Remodelling a nanobody interface on a small secreted protein

The target is a small secreted protein, and the sequence used here may be only one domain of it.

Target sequence: MTTTPPVGVYAVDTRSGRVGIVMGHEGPYVQMRPFGGGREWDAEPGDVRHATPSERLSAATAYTNARSRGEVP

The site combines a helical stretch from P53 to R69, strand residues G8, V9, Y10, I21 and R33, and a loop at F35, G36 and G37. Aromatic and aliphatic surface (Y10, F35, L57, A60, Y63) lies beside threonines T61 and T64 and the positively charged R56, R67 and R69. The binder is a nanobody, a single antibody domain that makes most of its contacts through three loops, CDR1 to CDR3. Its residues are numbered sequentially along the chain.

Starting nanobody: QVQLQESGGGLVQAGGSLRLSCVASGRISEDDILVWFRQAPGKERKFVAAILEGATLYAESVKGRFTISRDNAKNTVHLQMNSLKPEDTAVYYCHSINLILGRDYWGKGTQVTVSS

Predicted starting complex, target first:
Amino acid sequence: MTTTPPVGVYAVDTRSGRVGIVMGHEGPYVQMRPFGGGREWDAEPGDVRHATPSERLSAATAYTNARSRGEVP
Amino acid sequence: QVQLQESGGGLVQAGGSLRLSCVASGRISEDDILVWFRQAPGKERKFVAAILEGATLYAESVKGRFTISRDNAKNTVHLQMNSLKPEDTAVYYCHSINLILGRDYWGKGTQVTVSS
């Protein structure tokens, strides 16, 4: 039985390596949101797992660092 | 509302040490990422170190010299700065961020000046 992460948690799409936030489980896919918003993407439920604290930290600080340089909103 | 207050800055000679503290005046989640940034005059604010649930990350320029730590009971994060160099001179900012809730908080900053 494959257990996908619930809505509202940090997760990794293992196909792309992208870290995001689970937004929903609509149809056959899991909807993921990138940090800072923008277009959600669909991930296969079997490709989505909880992000570790280190992965959350790495992704979030990369985003925060880019914000401080004005490279993202 | 959470307020962050930094302390421990000052003037120190190269090779010296300082310990910065940041106290949060409200509830912050254990899921909040706590970050130190610094900003030198005329430069953009740069990442220094971050901590989340015991996991840590450091900018390459400070690895081996700086240590970030968190005291959840006291709602405090620390930055131990050793082997200080003149290029470490900056205003150091404490930052708390929660991307799930879409909120973040910044402190006022504390000045660190390293003389040669």

Structures and outcomes alike are computed by a structure prediction model; no binding was measured. Each round is compared with the parent, the best design so far.

The first round combines E53G in CDR2, T56V in CDR2, L99Y in CDR3 and I100V in CDR3. The set scores below the parent, which is retained. In the parent, binder E53 packs against target P53 and forms a salt bridge with R56, L99 lies among Y10, F35, A60 and Y63, and I100 touches G8, Y10 and I21. The variant has no reliable predicted placement, so its contacts cannot be read. Glycine cannot supply the charge that pairs with R56, which may contribute, but the four effects are not separable.

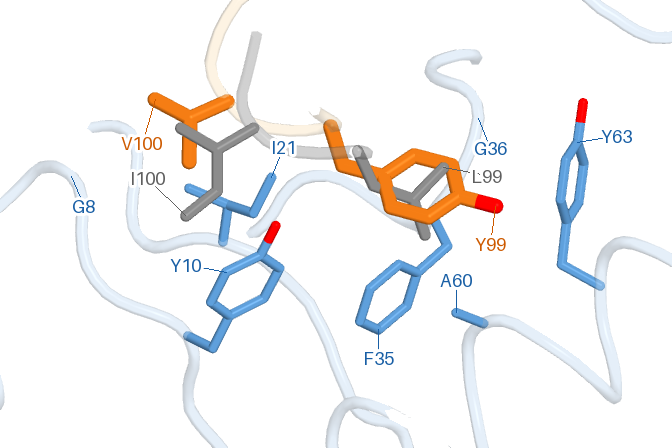
Close-up of L99Y and I100V, with old side chains in gray, new ones in orange and target residues, including Y10, F35 and Y63, in blue. Each close-up shows one of several predicted models, with close polar atoms joined by dashes; the description keeps to bonds found in a majority of the models.

Next come L52V in CDR2 and L99I in CDR3. The pair scores level with the parent and is not carried forward. V52 still packs on target P53 and L57 but leaves R56. I99 keeps Y10, F35 and Y63 while losing A60 and the backbone hydrogen bonds to Y10 and R33. Elsewhere, the backbone of D31 gains a hydrogen bond to R56. Both substitutions exchange one aliphatic side chain for another, which probably explains why so little changes.

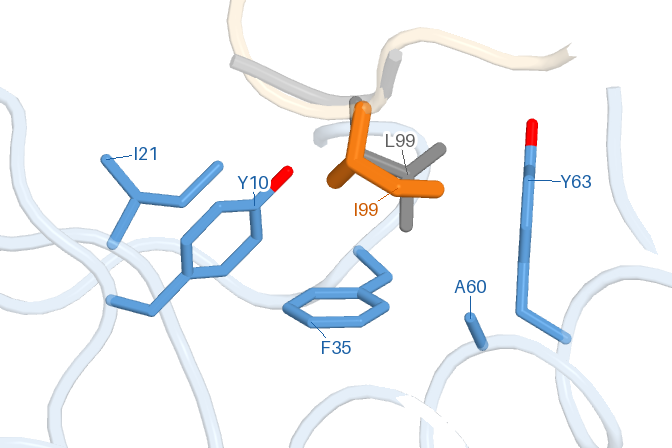
Close-up of L99I near target residues Y10, F35, A60 and Y63.

The following round pairs L57P in CDR2 with D104A in CDR3. It comes out behind in the prediction, and the parent stays. Binder L57 had packed on target L57 and T61, while D104 had formed a salt bridge with R67. No dependable pose emerges for the variant. Alanine has no charge to offer R67, a plausible part of the loss, though the proline may matter as much.

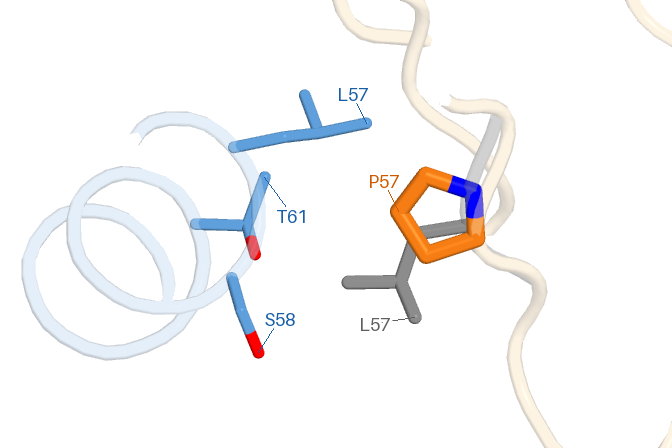
Close-up of L57P, laid onto the earlier design's pose, near target residues L57, S58 and T61.

I97F, in CDR3, is tested alone. It is predicted to leave the complex about as stable as before, and the parent is kept. I97 sits only at the margin of T64 and R67; F97 packs on both, and on G36 and Y63. Meanwhile L99 loses its backbone hydrogen bonds to Y10 and R33, and E44 in the framework leaves R69. The larger aromatic surface seems to be offset by these losses.

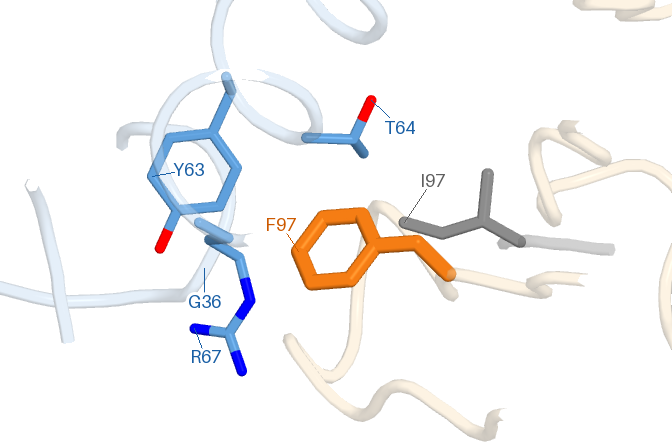
Close-up of I97F near target residues G36, Y63, T64 and R67.

E53Y in CDR2 and D104Y in CDR3 are then combined. The double variant shows no clear change in predicted affinity and is not adopted. Y53 keeps only a marginal contact with R56, losing the salt bridge and the packing on P53. Y104 gives up its salt bridge with R67, but its side chain hydrogen-bonds to the backbone of G36. That new polar contact may partly compensate for the lost charge pairs; L99, which shifts from A60 and Y63 towards I21, complicates the reading.

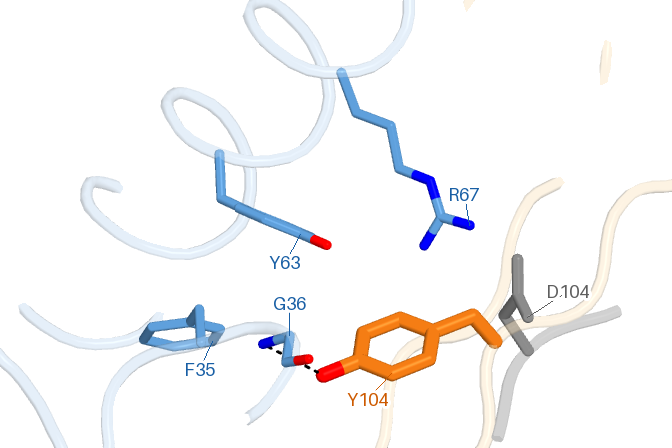
Close-up of D104Y near target residues F35, G36, Y63 and R67.

In the next round, L57E in CDR2 joins G102V in CDR3. Together they are predicted to stabilize the complex, and the variant becomes the parent. Where binder L57 packed on target L57 and T61, E57 packs on L57 and S58 and hydrogen-bonds to T61. V102 comes only marginally near R33, where G102 had no steady contact. A polar side chain can satisfy T61 in a way leucine cannot, which may help, although the two substitutions are not tested apart.

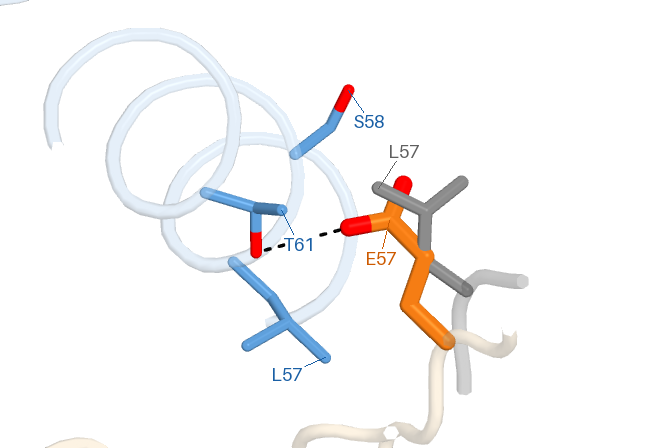
Close-up of L57E near target residues L57, S58 and T61.

I97L and L99N, both in CDR3, follow. This pair is expected to reduce affinity, so the parent remains. L97 exchanges a contact with T64 for packing on F35 and Y63. N99 retains Y10, F35 and the backbone hydrogen bond to R33, and its side chain adds hydrogen bonds to the backbone of G36 and G37, but it loses A60 and Y63. Asparagine's polarity probably suits this largely hydrophobic pocket poorly, though the round does not isolate it.

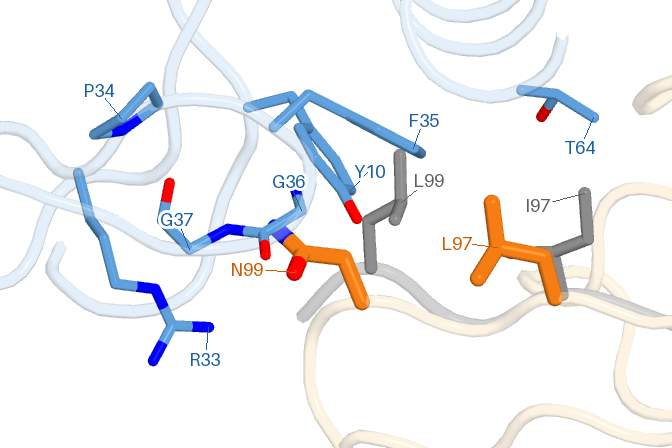
Close-up of L99N and I97L near target residues Y10, F35, G36, G37 and T64.

I97L returns, now with I33Q in CDR1. The combination comes out ahead in the prediction and is carried forward. I33 had packed on A60 alone; Q33 packs on target L57 and A60 and hydrogen-bonds to T61 and T64. L97 leaves T64 for F35, A60 and Y63. L99 and I100 each lose a backbone hydrogen bond to R33. Glutamine's ability to hydrogen-bond beside two threonines is a likely benefit, but L97 may share in it.

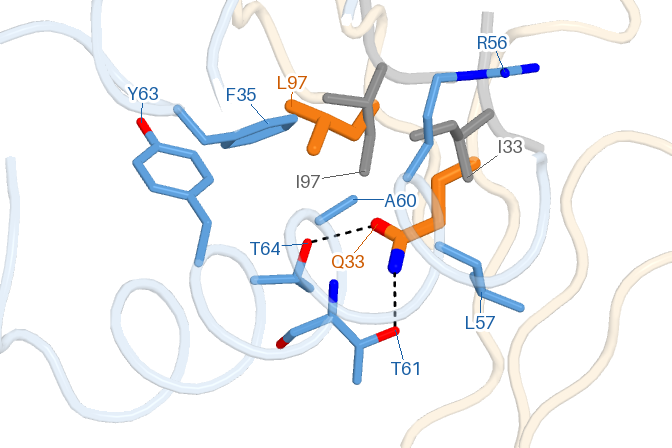
Close-up of I33Q and I97L near target residues L57, A60, T61, Y63 and T64.

L101G, in CDR3, is a single substitution. It scores below the parent and is set aside. Neither L101 nor G101 has a steady contact with the target, and no other contact is seen to change. The predicted interface therefore offers no explanation.

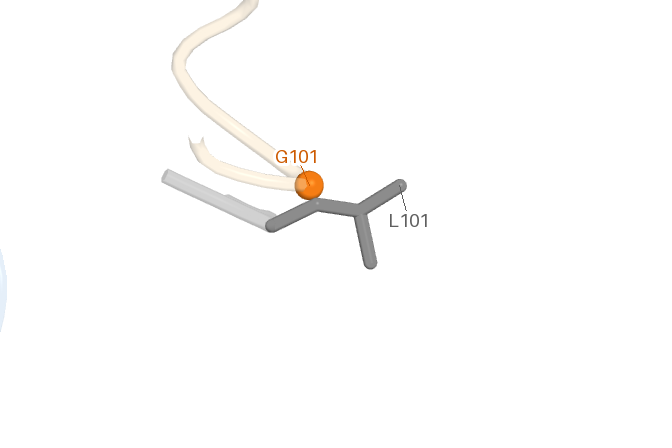
Close-up of L101G, with no target residue close enough to be drawn.

The next variant carries E30Y in CDR1 and L99Y, L101G and V102I in CDR3. As a set they are expected to enhance affinity, and they form the new parent. Y99 gives up F35 and A60 but still packs on Y10, now also touches R56, and hydrogen-bonds through its side chain to the backbone of G8. G101 gains a backbone-to-backbone hydrogen bond with G36, and I102 moves from G36 and Y63 to G37. Y30 makes no steady contact. Tyrosine can pack and hydrogen-bond at once, a probable advantage at 99, but credit belongs to the set; L101G scored lower when made alone in the previous parent.

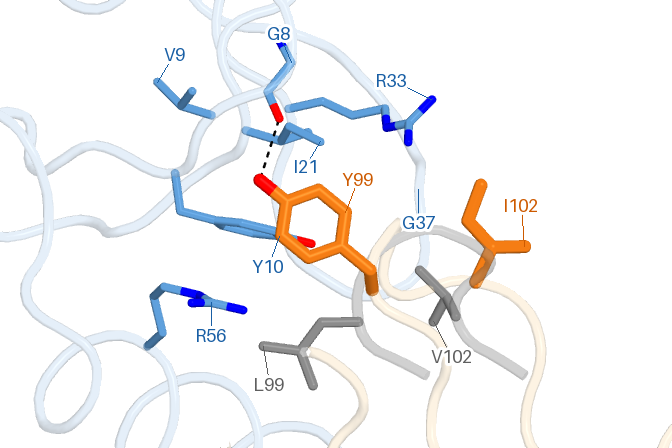
Close-up of L99Y and V102I near target residues G8, Y10, R33, G37 and R56.

E53Q in CDR2 is now paired with I102E in CDR3. The variant scores far below the parent, which stays in place. Q53 loses the salt bridge with R56 and has only a marginal contact with P53. E102 leaves G37 and forms a salt bridge with R33. Q33 also loses its hydrogen bond to T64. The new charge pair apparently does not repay the one lost at R56, together with the other changes.

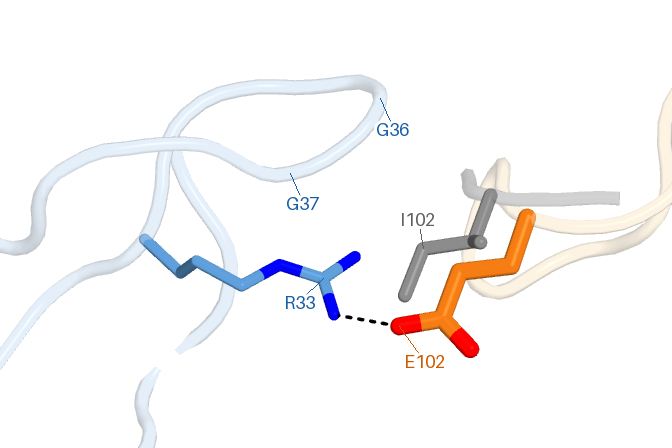
Close-up of I102E near target residues R33, G36 and G37.

Four substitutions come next: L52D and E53Y in CDR2, with Y99W and I102H in CDR3. They are predicted to destabilize the complex severely, and none is retained. L52 had packed on R56 and target L57, E53 had bridged to R56, Y99 had bonded to the backbone of G8, and I102 had packed on G37. The variant has no trustworthy pose. Aspartate at 52 would set a charge against the hydrophobic L57, one possible cause among four.

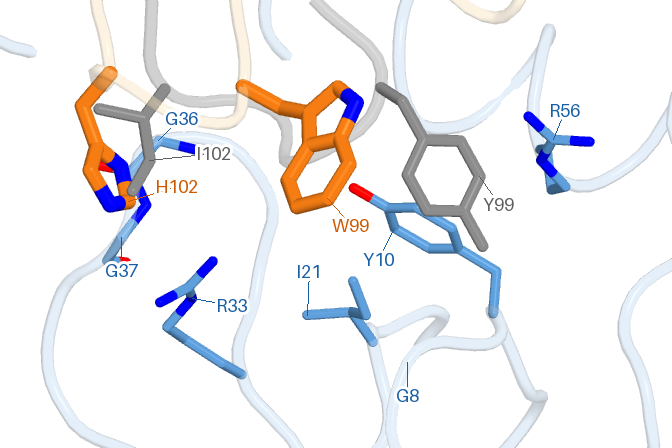
Close-up of Y99W and I102H, laid onto the earlier design's pose, near target residues G8, Y10, G37 and R56.

D31W in CDR1 and E53W in CDR2 are made together. The double variant falls far behind in the prediction, leaving the parent unchanged. D31 had given a backbone hydrogen bond to R56; W31 is only marginally near it. W53 has no steady contact, so both the salt bridge with R56 and the packing on P53 disappear. Q33 loses its hydrogen bonds to T61 and T64. Tryptophan is bulky and uncharged, and so a poor substitute for an acid facing arginine.

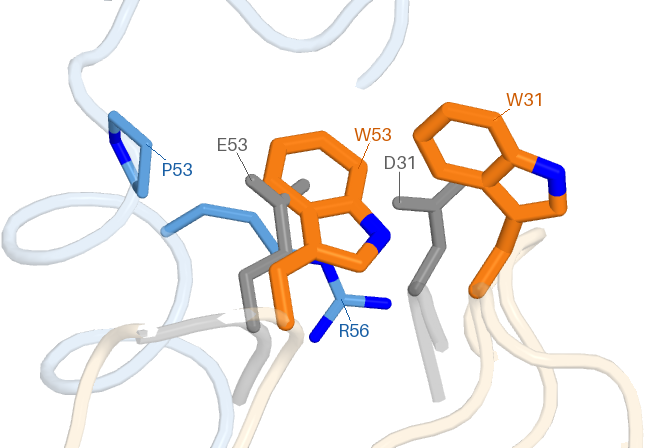
Close-up of E53W and D31W near target residues P53 and R56.

I51V in CDR2 accompanies Y99F in CDR3. The pair is expected to reduce affinity and is not kept. Residue 51 stays at the edge of target L57 in either form. F99 keeps its packing on Y10 and R56, its backbone hydrogen bond to Y10, and adds I21, but loses the side-chain hydrogen bond to the backbone of G8. Phenylalanine lacks tyrosine's hydroxyl, the likeliest reason, though I51V is not excluded.

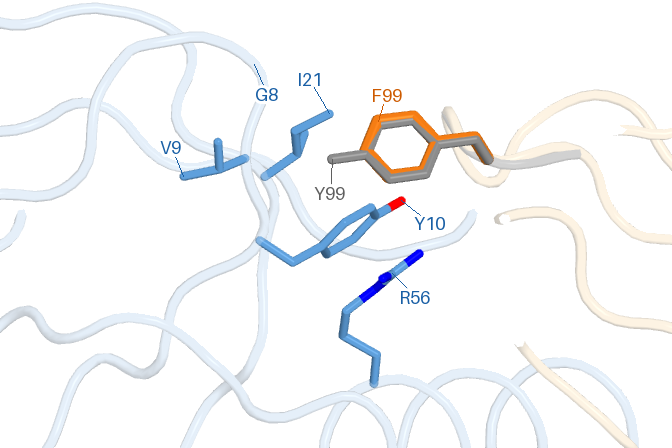
Close-up of Y99F near target residues G8, Y10, I21 and R56.

A50D, L52I and E57D in CDR2 are joined by L97F in CDR3. This set scores far below the parent, which is retained. A50 had sat at the margin of target L57 and T61, L52 had packed on R56 and L57, E57 had hydrogen-bonded to T61, and L97 had packed on F35 and Y63. No clear pose replaces these contacts. A charge at position 50, close to L57, may be unfavorable, but any of the four could be responsible.

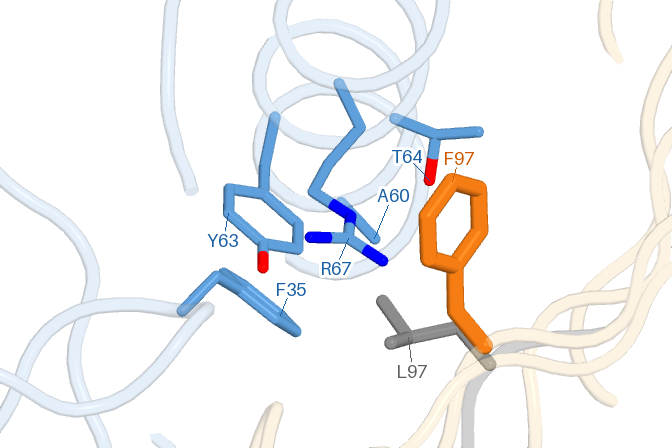
Close-up of L97F, laid onto the earlier design's pose, near target residues F35, A60, Y63 and T64.

The next four substitutions all lie in CDR3: L97R, G101L, R103V and D104E. The variant is predicted to be much less stable in complex, and the parent stands. R97 loses F35 and Y63 and lies close to R67, which has the same charge. L101 loses the backbone hydrogen bond with G36, residue 103 has no steady contact in either form, and E104 preserves the salt bridge with R67. Q33 loses its contacts with A60, T61 and T64. Repulsion between like charges is a reasonable partial explanation.

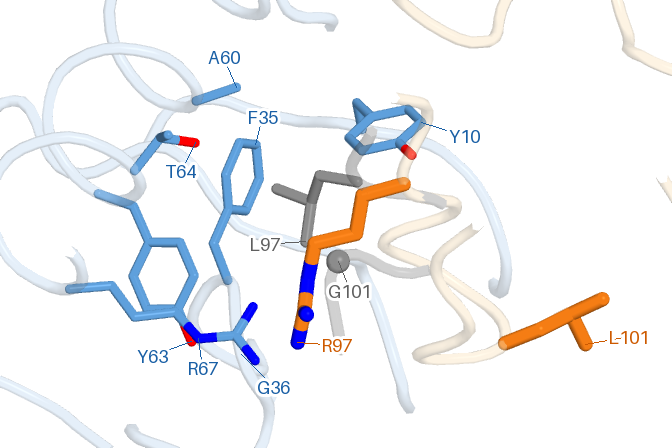
Close-up of L97R and G101L near target residues F35, G36, Y63 and R67.

D104T, in CDR3, is made alone. It scores above the parent and is carried forward. The salt bridge between D104 and R67 gives way to a hydrogen bond and packing by T104 on the same arginine, while F47 in the framework gains a contact with N65. Threonine is both polar and partly aliphatic, which may let it serve R67 in two ways. Here the predicted gain belongs to a single substitution.

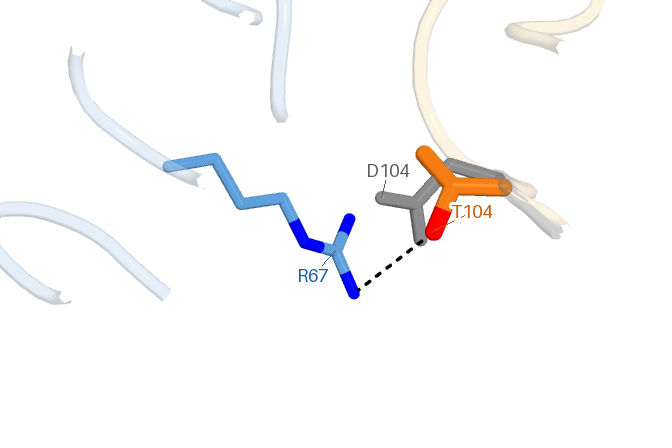
Close-up of D104T near target residue R67.

E57V in CDR2 is combined with I102T in CDR3. The result lies far below the parent in the prediction, and neither is accepted. V57 still packs on target L57 but loses T61, including the hydrogen bond. T102 loses the packing on G36, and the hydrogen bonds from D31 to R56 and from Q33 to T64 disappear. Valine cannot hydrogen-bond through its side chain, a likely contributor alongside the change at 102.

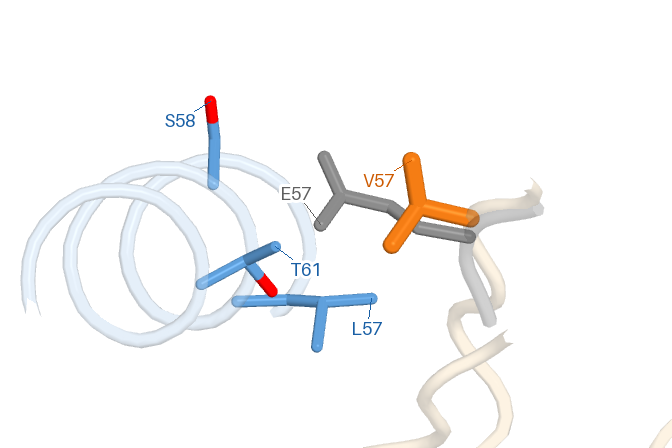
Close-up of E57V near target residues L57, S58 and T61.

The best design overall is therefore the one carrying D104T. Relative to the starting nanobody it has E30Y, I33Q, L57E, I97L, L99Y, L101G, G102I and D104T, and it scores far above it in the prediction.

Final nanobody: QVQLQESGGGLVQAGGSLRLSCVASGRISYDDQLVWFRQAPGKERKFVAAILEGATEYAESVKGRFTISRDNAKNTVHLQMNSLKPEDTAVYYCHSLNYIGIRTYWGKGTQVTVSS

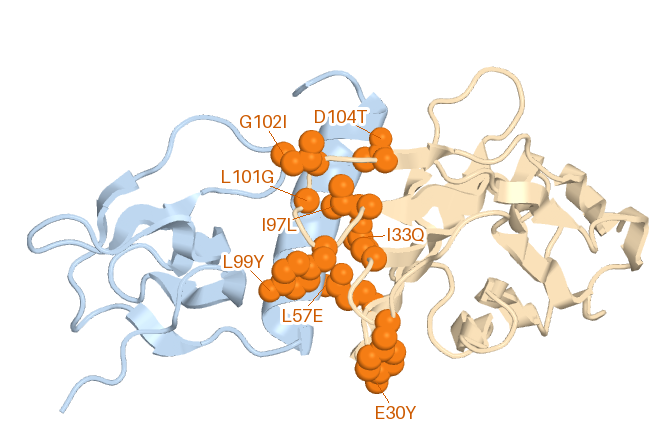
The whole final complex, with the target in pale blue, the binder in pale orange and the side chains that differ from the start as orange spheres.

For this target, the predictions favor a binder that matches hydrophobic patches with compact hydrophobic side chains and gives the threonines and arginines polar partners. At 53, glutamate is the best-supported choice, pairing with R56: glycine, glutamine and tryptophan appear only in lower-scoring sets, and tyrosine does no better than level. At 57, glutamate can reach T61, whereas proline, aspartate and valine all occur in sets that lose ground. Q33 addresses T61 and T64, though it was tried only alongside I97L.

Position 97 favors a medium-sized aliphatic residue against F35 and Y63; phenylalanine alone brings no gain, and arginine near R67 is best avoided. Position 99 appears to want an aromatic ring with a hydroxyl, yet tyrosine also occurs in a lower-scoring set, so its surroundings matter. L52 and I102 favor hydrophobic side chains, with charged or polar replacements appearing only in sets that fall far behind. G101 is context-dependent, scoring lower alone but forming part of a successful set. The clearest lesson is at 104, where threonine surpasses aspartate in a direct comparison: R67 needs a polar partner, but not necessarily a charged one. Most of the other lessons rest on combined substitutions and remain provisional.